Scientist: A phenylalanine on a target helix, just ahead of a proline, meets both helices of our starting binder. The target is a periplasmic heavy metal sensor from Cytophagales, possibly just one domain of it: MKNQFYSLLILFFGFSISAFAQKGRGGDEEMSEQLKAMRVAMITQNLNLSSDEAAKFFPIYNEYSAKRENIKKQLKQNRREGRNLTGTKLEASFKKSFELREQELALDKLYFDKFKTVIPVEKIMELYRTERQFRRMLLKELSKRGGHHPPDEDDH

The starting design is a 65-residue minibinder: SDEIEKLIKQAKKVIKELKKAIAEVEEMMKEKNSDSKEDRKALKELRKMLRIVENALKKFQKALQ

Here is the predicted structure of the unmutated complex.
Amino acid sequence: MKNQFYSLLILFFGFSISAFAQKGRGGDEEMSEQLKAMRVAMITQNLNLSSDEAAKFFPIYNEYSAKRENIKKQLKQNRREGRNLTGTKLEASFKKSFELREQELALDKLYFDKFKTVIPVEKIMELYRTERQFRRMLLKELSKRGGHHPPDEDDH
Amino acid sequence: SDEIEKLIKQAKKVIKELKKAIAEVEEMMKEKNSDSKEDRKALKELRKMLRIVENALKKFQKALQ
């Protein structure tokens, strides 16, 4: 039973991840409402947000998160559509990708400045760390679910 | 306050799902008549997540007042 520990986030996220998988068929991934709420709770704890800070911060964060998710969705769509393009159409696909990455960076810079108005920069550092932690946790659980069997016996 | 009310609703839903997951792990342990180290660690992690969300909910509710 060496993979039973890895199954727990699947048990917790199993209902939410099932709903997420049904919505995301065709390669378009949107985080379920439950997973977004867990991320928010982790941010609240890891940043040690006060009630006042949370009230001022999360409206800004939710706006940022939604806009960033939209750009990531467009980047994913652009990669998918570009898979079989050639010539001038492929070149246009690369130019679109560069434009979207510029928009992503501009968004990150804008919201860094907005976050500074409501929390100190040390908490902004913890925000980015928490987001990486949450993404790694989610990807780890999805990887186990995708390979839904224990590591085979030939793996040490 | 609209964003805070949304956060409260979402936190309550996650708490319900975490409690369900904890109950499922506890039932599985009872059916196996097993209390392995992996099962205990899993339950500990789920309870930690529950505590995290419950604490966030309290902060959101206070912010709405």

Colleague: That is the target's Phe58. Every structure and outcome here is computed, not measured. Each trial alters the best design so far, the incumbent, and is compared with it.

Scientist: Take K59R first. The binder's Lys59, on helix 2, hydrogen-bonds to the backbone of target Leu49, and its own backbone bonds to target Ser51. What happens?

Colleague: It is predicted to bind far worse, with no reliable placement on the target. The charge is preserved, so perhaps arginine's broad, flat tip fits this backbone site less well than lysine's compact one.

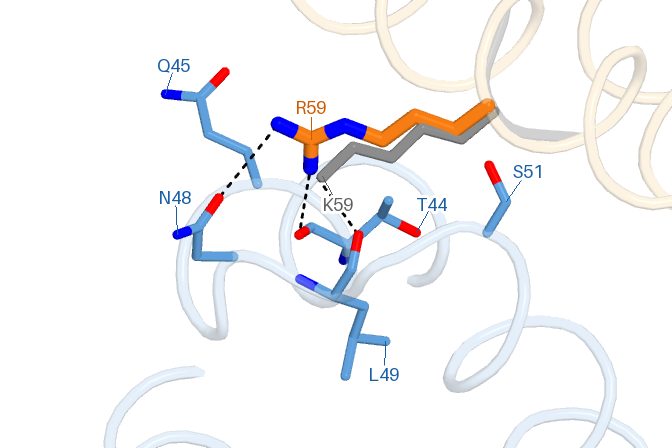
K59R near target Thr44, Leu49 and Ser51, with the old side chain gray, the new one orange and target residues blue. The close-ups each come from a single predicted structure, whose polar contacts are dashed; only those that persist from model to model count as bonds in the text.

Scientist: What about Q10R/A21G/E24R/I52N? Gln10 rests on target Glu33, Ala21 grazes target Leu11 and Phe12, and Glu24 grazes Leu11. Ile52 lies against the target's Ala41, Met42 and Gln45.

Colleague: That comes out far behind in the prediction, and its position is uncertain. Asparagine puts a polar group on a largely nonpolar patch, and glycine can weaken a helix, but neither can be singled out.

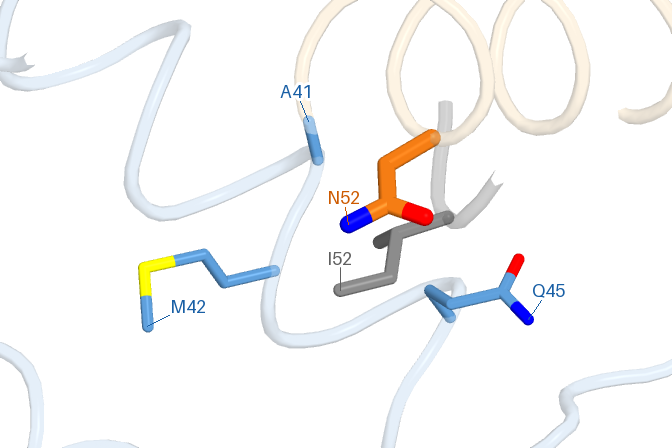
I52N with target Ala41, Met42 and Gln45.

Scientist: And K32F/A56V/K59R/F60L? Lys32 hydrogen-bonds to target Gln4, Ala56 sits against target Ala41 and Thr44, Lys59 has those backbone bonds, and Phe60 contacts target Val40 and Phe58.

Colleague: The set is expected to hurt badly, leaving no dependable complex. K59R does that alone, so we learn little about the other substitutions.

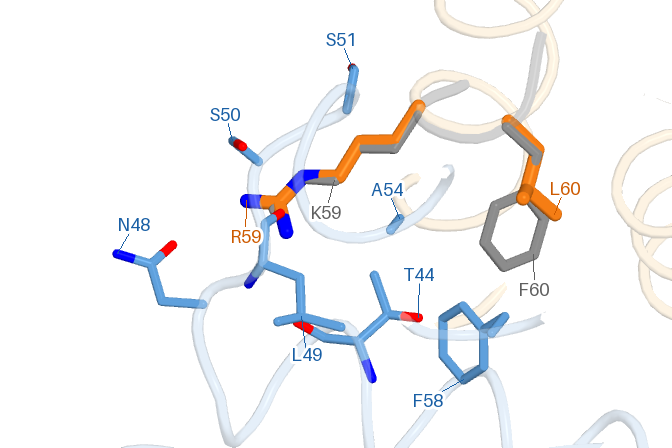
K59R and F60L, laid onto the incumbent's pose, near target Thr44, Leu49, Ser51 and Phe58.

Scientist: How does L7A fare? Leu7, on helix 1, also lies against target Val40 and Phe58.

Colleague: Predicted binding is much worse, and the binder finds no convincing position. Alanine probably cannot reach those nonpolar side chains, leaving a gap where leucine shields them from water.

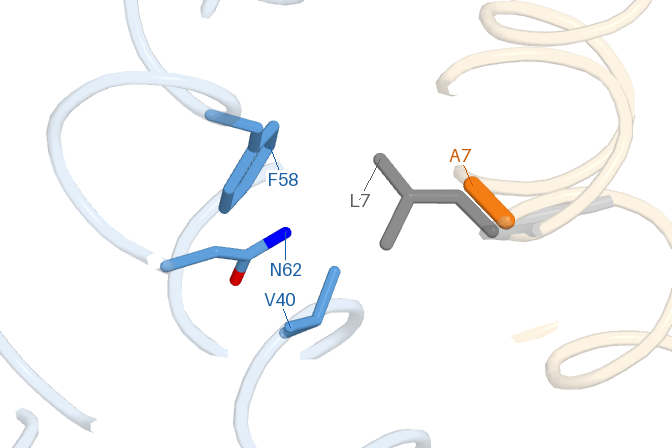
L7A, laid onto the incumbent's pose, with target Val40, Phe58 and Asn62.

Scientist: Next is E17R/L18V/K32F/D39N. Glu17 brushes target Phe12, while Leu18 rests on it. Lys32 bonds to target Gln4, and Asp39 has no lasting contact.

Colleague: It falls far behind in the prediction, without a trustworthy arrangement. Valine is shorter than leucine and less suited to helices, which might loosen the hold on Phe12, though any of the substitutions could be responsible.

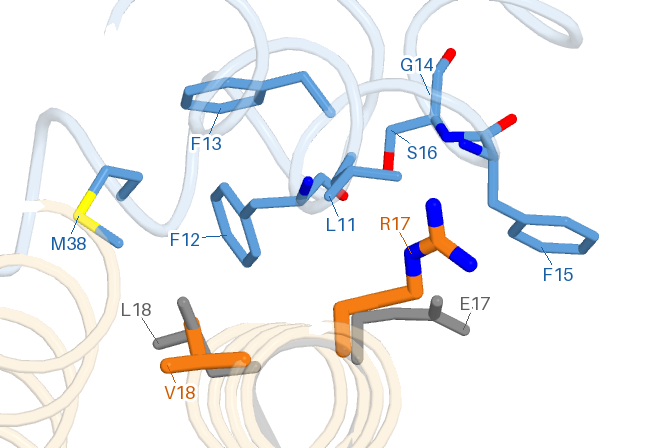
E17R and L18V, laid onto the incumbent's pose, near target Leu11, Phe12 and Met38.

Scientist: What does L43T do? Leu43, on helix 2, makes no consistent contact with the target.

Colleague: It is expected to hurt greatly, and no clear binding mode emerges. Target contacts don't explain that. Leucine may support the binder's own fold, where a polar, beta-branched threonine would serve poorly.

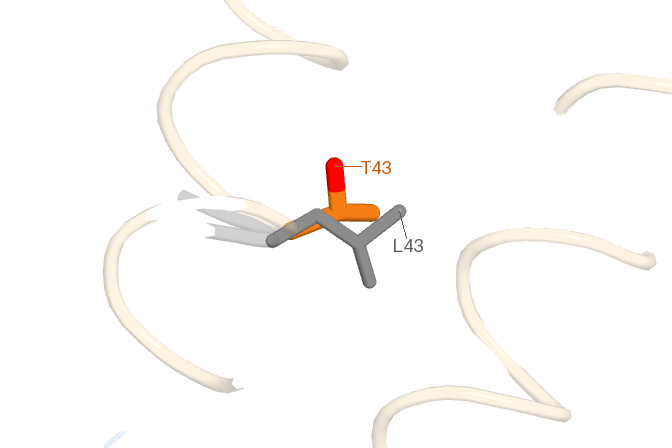
L43T, with no target residue close enough to draw.

Scientist: Consider E17Y/V25A/A42G/A63E. Glu17 skims target Phe12, Val25 contacts target Leu8, Ala42 skims target Phe5, and Ala63 sits against target Ser51.

Colleague: This variant is predicted to bind far worse and cannot be placed with confidence. Lost nonpolar surface, a flexible glycine or crowding at Ser51 could each contribute.

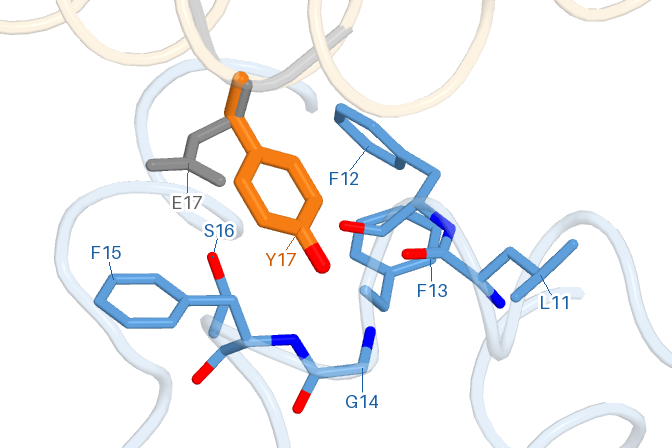
E17Y, laid onto the incumbent's pose, near target Leu11, Phe12 and Phe15.

Scientist: How about I4M? Ile4, early in helix 1, lies against target Ala55.

Colleague: It comes out ahead in the prediction and becomes the incumbent. Met4 keeps Ala55 and adds target Phe58, although binder Val14 loses its contact with target Phe12. Methionine's longer, flexible chain probably reaches a ring that isoleucine cannot.

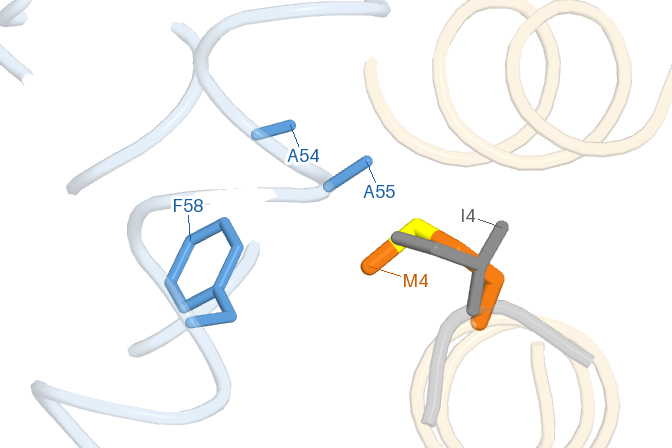
I4M with target Ala54, Ala55 and Phe58.

Scientist: With Met4 in place, what of K13R/E17N/K32Y/V53L? Lys13 and Glu17 lightly touch target Gln34, and Lys32 lightly touches target Gln4. Val53 rests on target Met38 and Ala41.

Colleague: The prediction puts it far behind, with no credible docking. Leucine might be too bulky against that helix, but V53L is not tried alone.

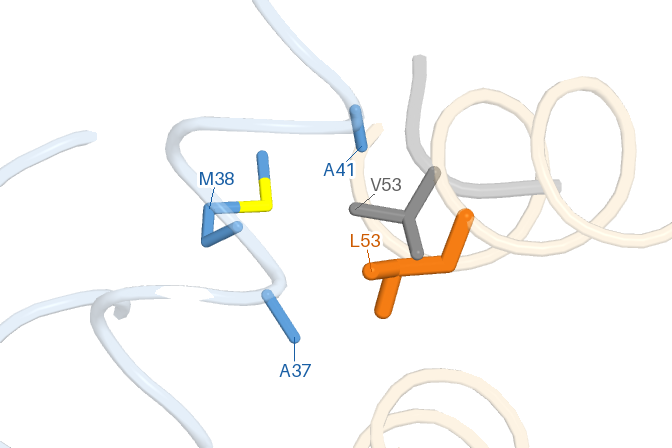
V53L with target Ala37, Met38 and Ala41.

Scientist: And F60Y? Phe60, on helix 2, presses against target Val40 and Phe58.

Colleague: That is predicted to bind better, so Tyr60 joins Met4 in the incumbent. It contacts and hydrogen-bonds to target Thr44, while the Val40 and Phe58 contacts drop away in this model. The likely benefit is a hydroxyl that finds a polar partner while the aromatic ring is retained.

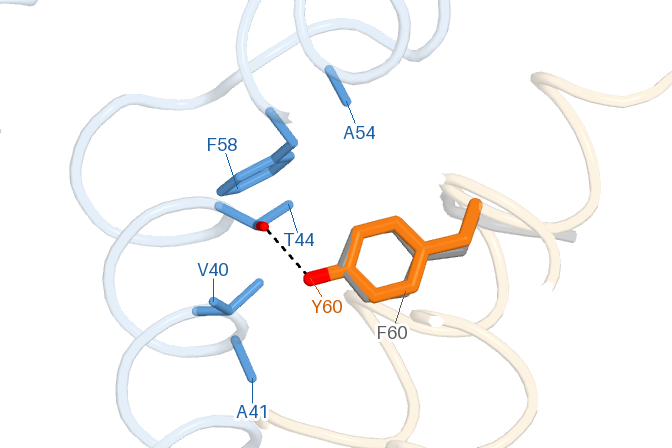
F60Y with target Val40, Thr44 and Phe58.

Scientist: What follows from K20V? Lys20, on helix 1, has no persistent target contact.

Colleague: Predicted binding is about the same, and the incumbent stays. Val20 makes no steady contact either, which may explain the tolerance. Elsewhere, binder Glu3 gains contact with target Phe58 and binder Glu17 bonds to target Gln34, without a clear net benefit.

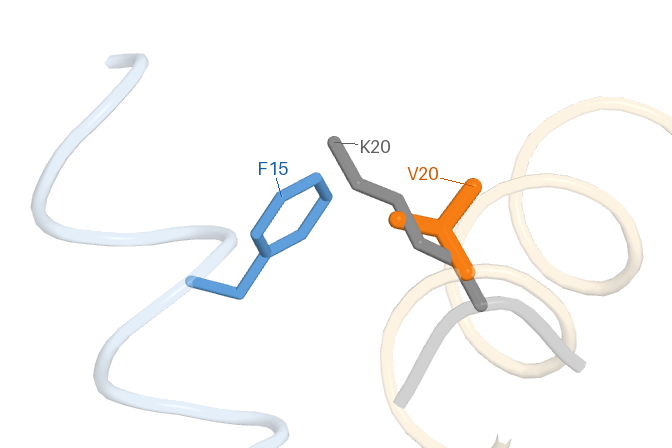
K20V near target Phe15.

Scientist: Then L7W/K32Q/M49F/Y60I? Leu7 contacts target Val40 and Phe58, Lys32 now has no steady partner, Met49 rests on target Met38, and Tyr60 bonds to and leans on target Thr44.

Colleague: Together they are expected to hurt severely, and the placement becomes unreliable. Isoleucine cannot make tyrosine's hydrogen bond, and tryptophan may overfill Leu7's space. This gives no separate verdict on a ring at position 49.

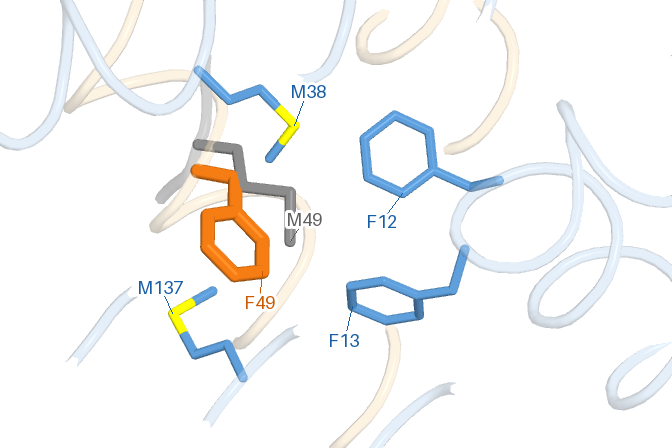
M49F with target Phe12, Phe13, Met38 and Met137.

Scientist: Where does D39A land? Asp39, on helix 2, has no regular contact with the target.

Colleague: Behind the incumbent in the prediction. The binder shifts, Ala39 just grazes target Phe5, and binder Met28 settles against that ring. The new contacts don't explain the loss. Aspartate may help stabilize the early part of its helix, but that is conjecture.

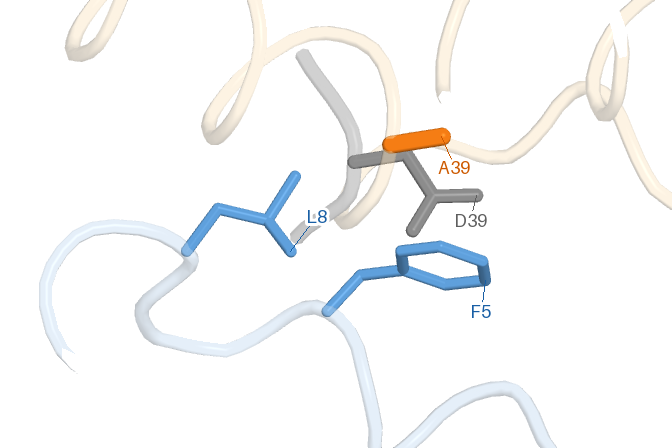
D39A with target Phe5 and Leu8.

Scientist: And K9R? Lys9, on helix 1, also lacks a steady target contact.

Colleague: It comes out roughly level in the prediction and is not kept. Arg9 stays clear of the target too. Unlike at position 59, this exchange presumably has no precise fit to disturb.

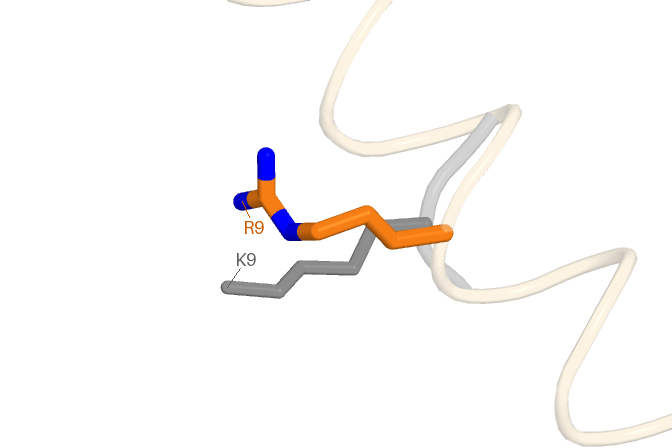
K9R, with no target residue near enough to draw.

Scientist: What about M28Y/S34D/A42E/M49W? Met28, Ala42 and the loop residue Ser34 have no stable contacts in the incumbent, while Met49 lies against target Met38.

Colleague: This is predicted to bind better, and the whole set enters the incumbent. Trp49 keeps Met38 and reaches the target's Met42, Phe134 and Met137. Glu42 rests on target Leu8, Tyr28 brushes target Gln4 and Tyr6, and Asp34 has no steady partner. Meanwhile, binder Ile52 loses target Met42, and binder Val53 loses target Met38. A broad indole ring filling a nonpolar patch is a plausible explanation, but no variant isolates it.

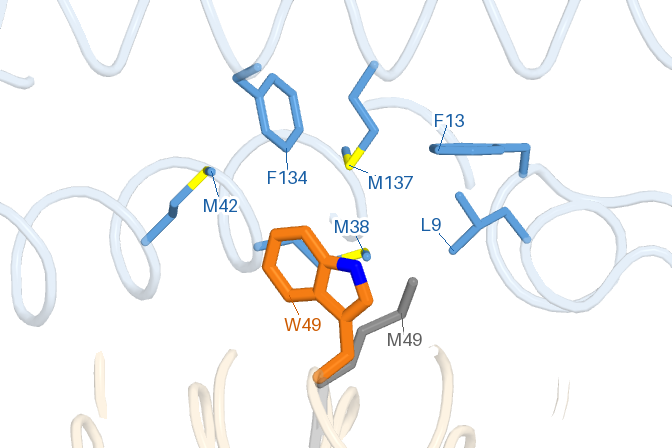
M49W with target Met38, Met42, Phe134 and Met137.

Scientist: How does A21V/E24Q/A56T/K59Y do? Ala21 and Glu24 now lack steady contacts, and Ala56 sits against target Ala41 and Thr44. Lys59 lies along target Leu49 and bonds to its backbone, with its own backbone bonded to target Ser51.

Colleague: It is expected to bind much worse, with no well-defined complex. Tyrosine removes lysine's amine, and threonine may crowd alanine's space. That fits the earlier sensitivity at position 59, though the causes cannot be separated.

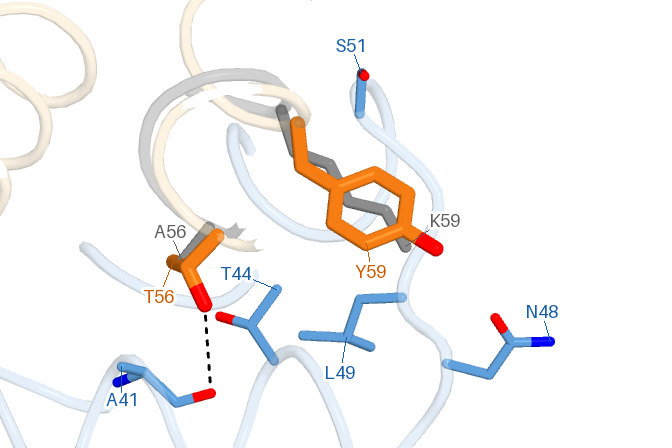
K59Y and A56T with target Ala41, Thr44, Leu49 and Ser51.

Scientist: Which design is best overall?

Colleague: The one carrying I4M/M28Y/S34D/A42E/M49W/F60Y, which is predicted to bind far better than the start and has a confidently modelled interface: SDEMEKLIKQAKKVIKELKKAIAEVEEYMKEKNDDSKEDRKELKELRKWLRIVENALKKYQKALQ

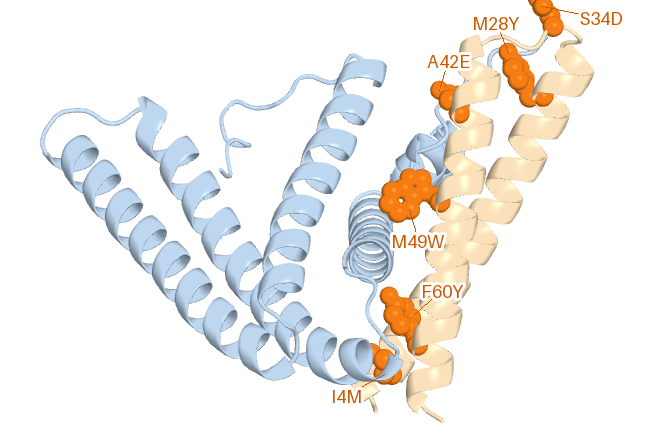
The final complex, with the target pale blue, the binder pale orange and side chains that differ from the start as orange spheres.

Scientist: So what does this target want from a binder?

Colleague: The predictions favor nonpolar cover around the target's Phe58, with a flexible methionine at binder position 4 and leucine at 7. They favor tyrosine at 60, which bonds to target Thr44 and touches Phe58 again in the final model, and lysine at 59 for the backbone of target Leu49.

With less direct support, they favor tryptophan at 49 against the target's Met38, Met42, Phe134 and Met137. The final model also has binder Ile52 and the small Ala56 against target Ala41, and binder Val14 and Leu18 on target Phe12.

The predictions argue against shrinking Leu7 to alanine or swapping Lys59 for arginine. Binder positions 9 and 20 tolerate the substitutions tried, but L43T and D39A are both expected to hurt, so a residue without target contacts is not necessarily free to change.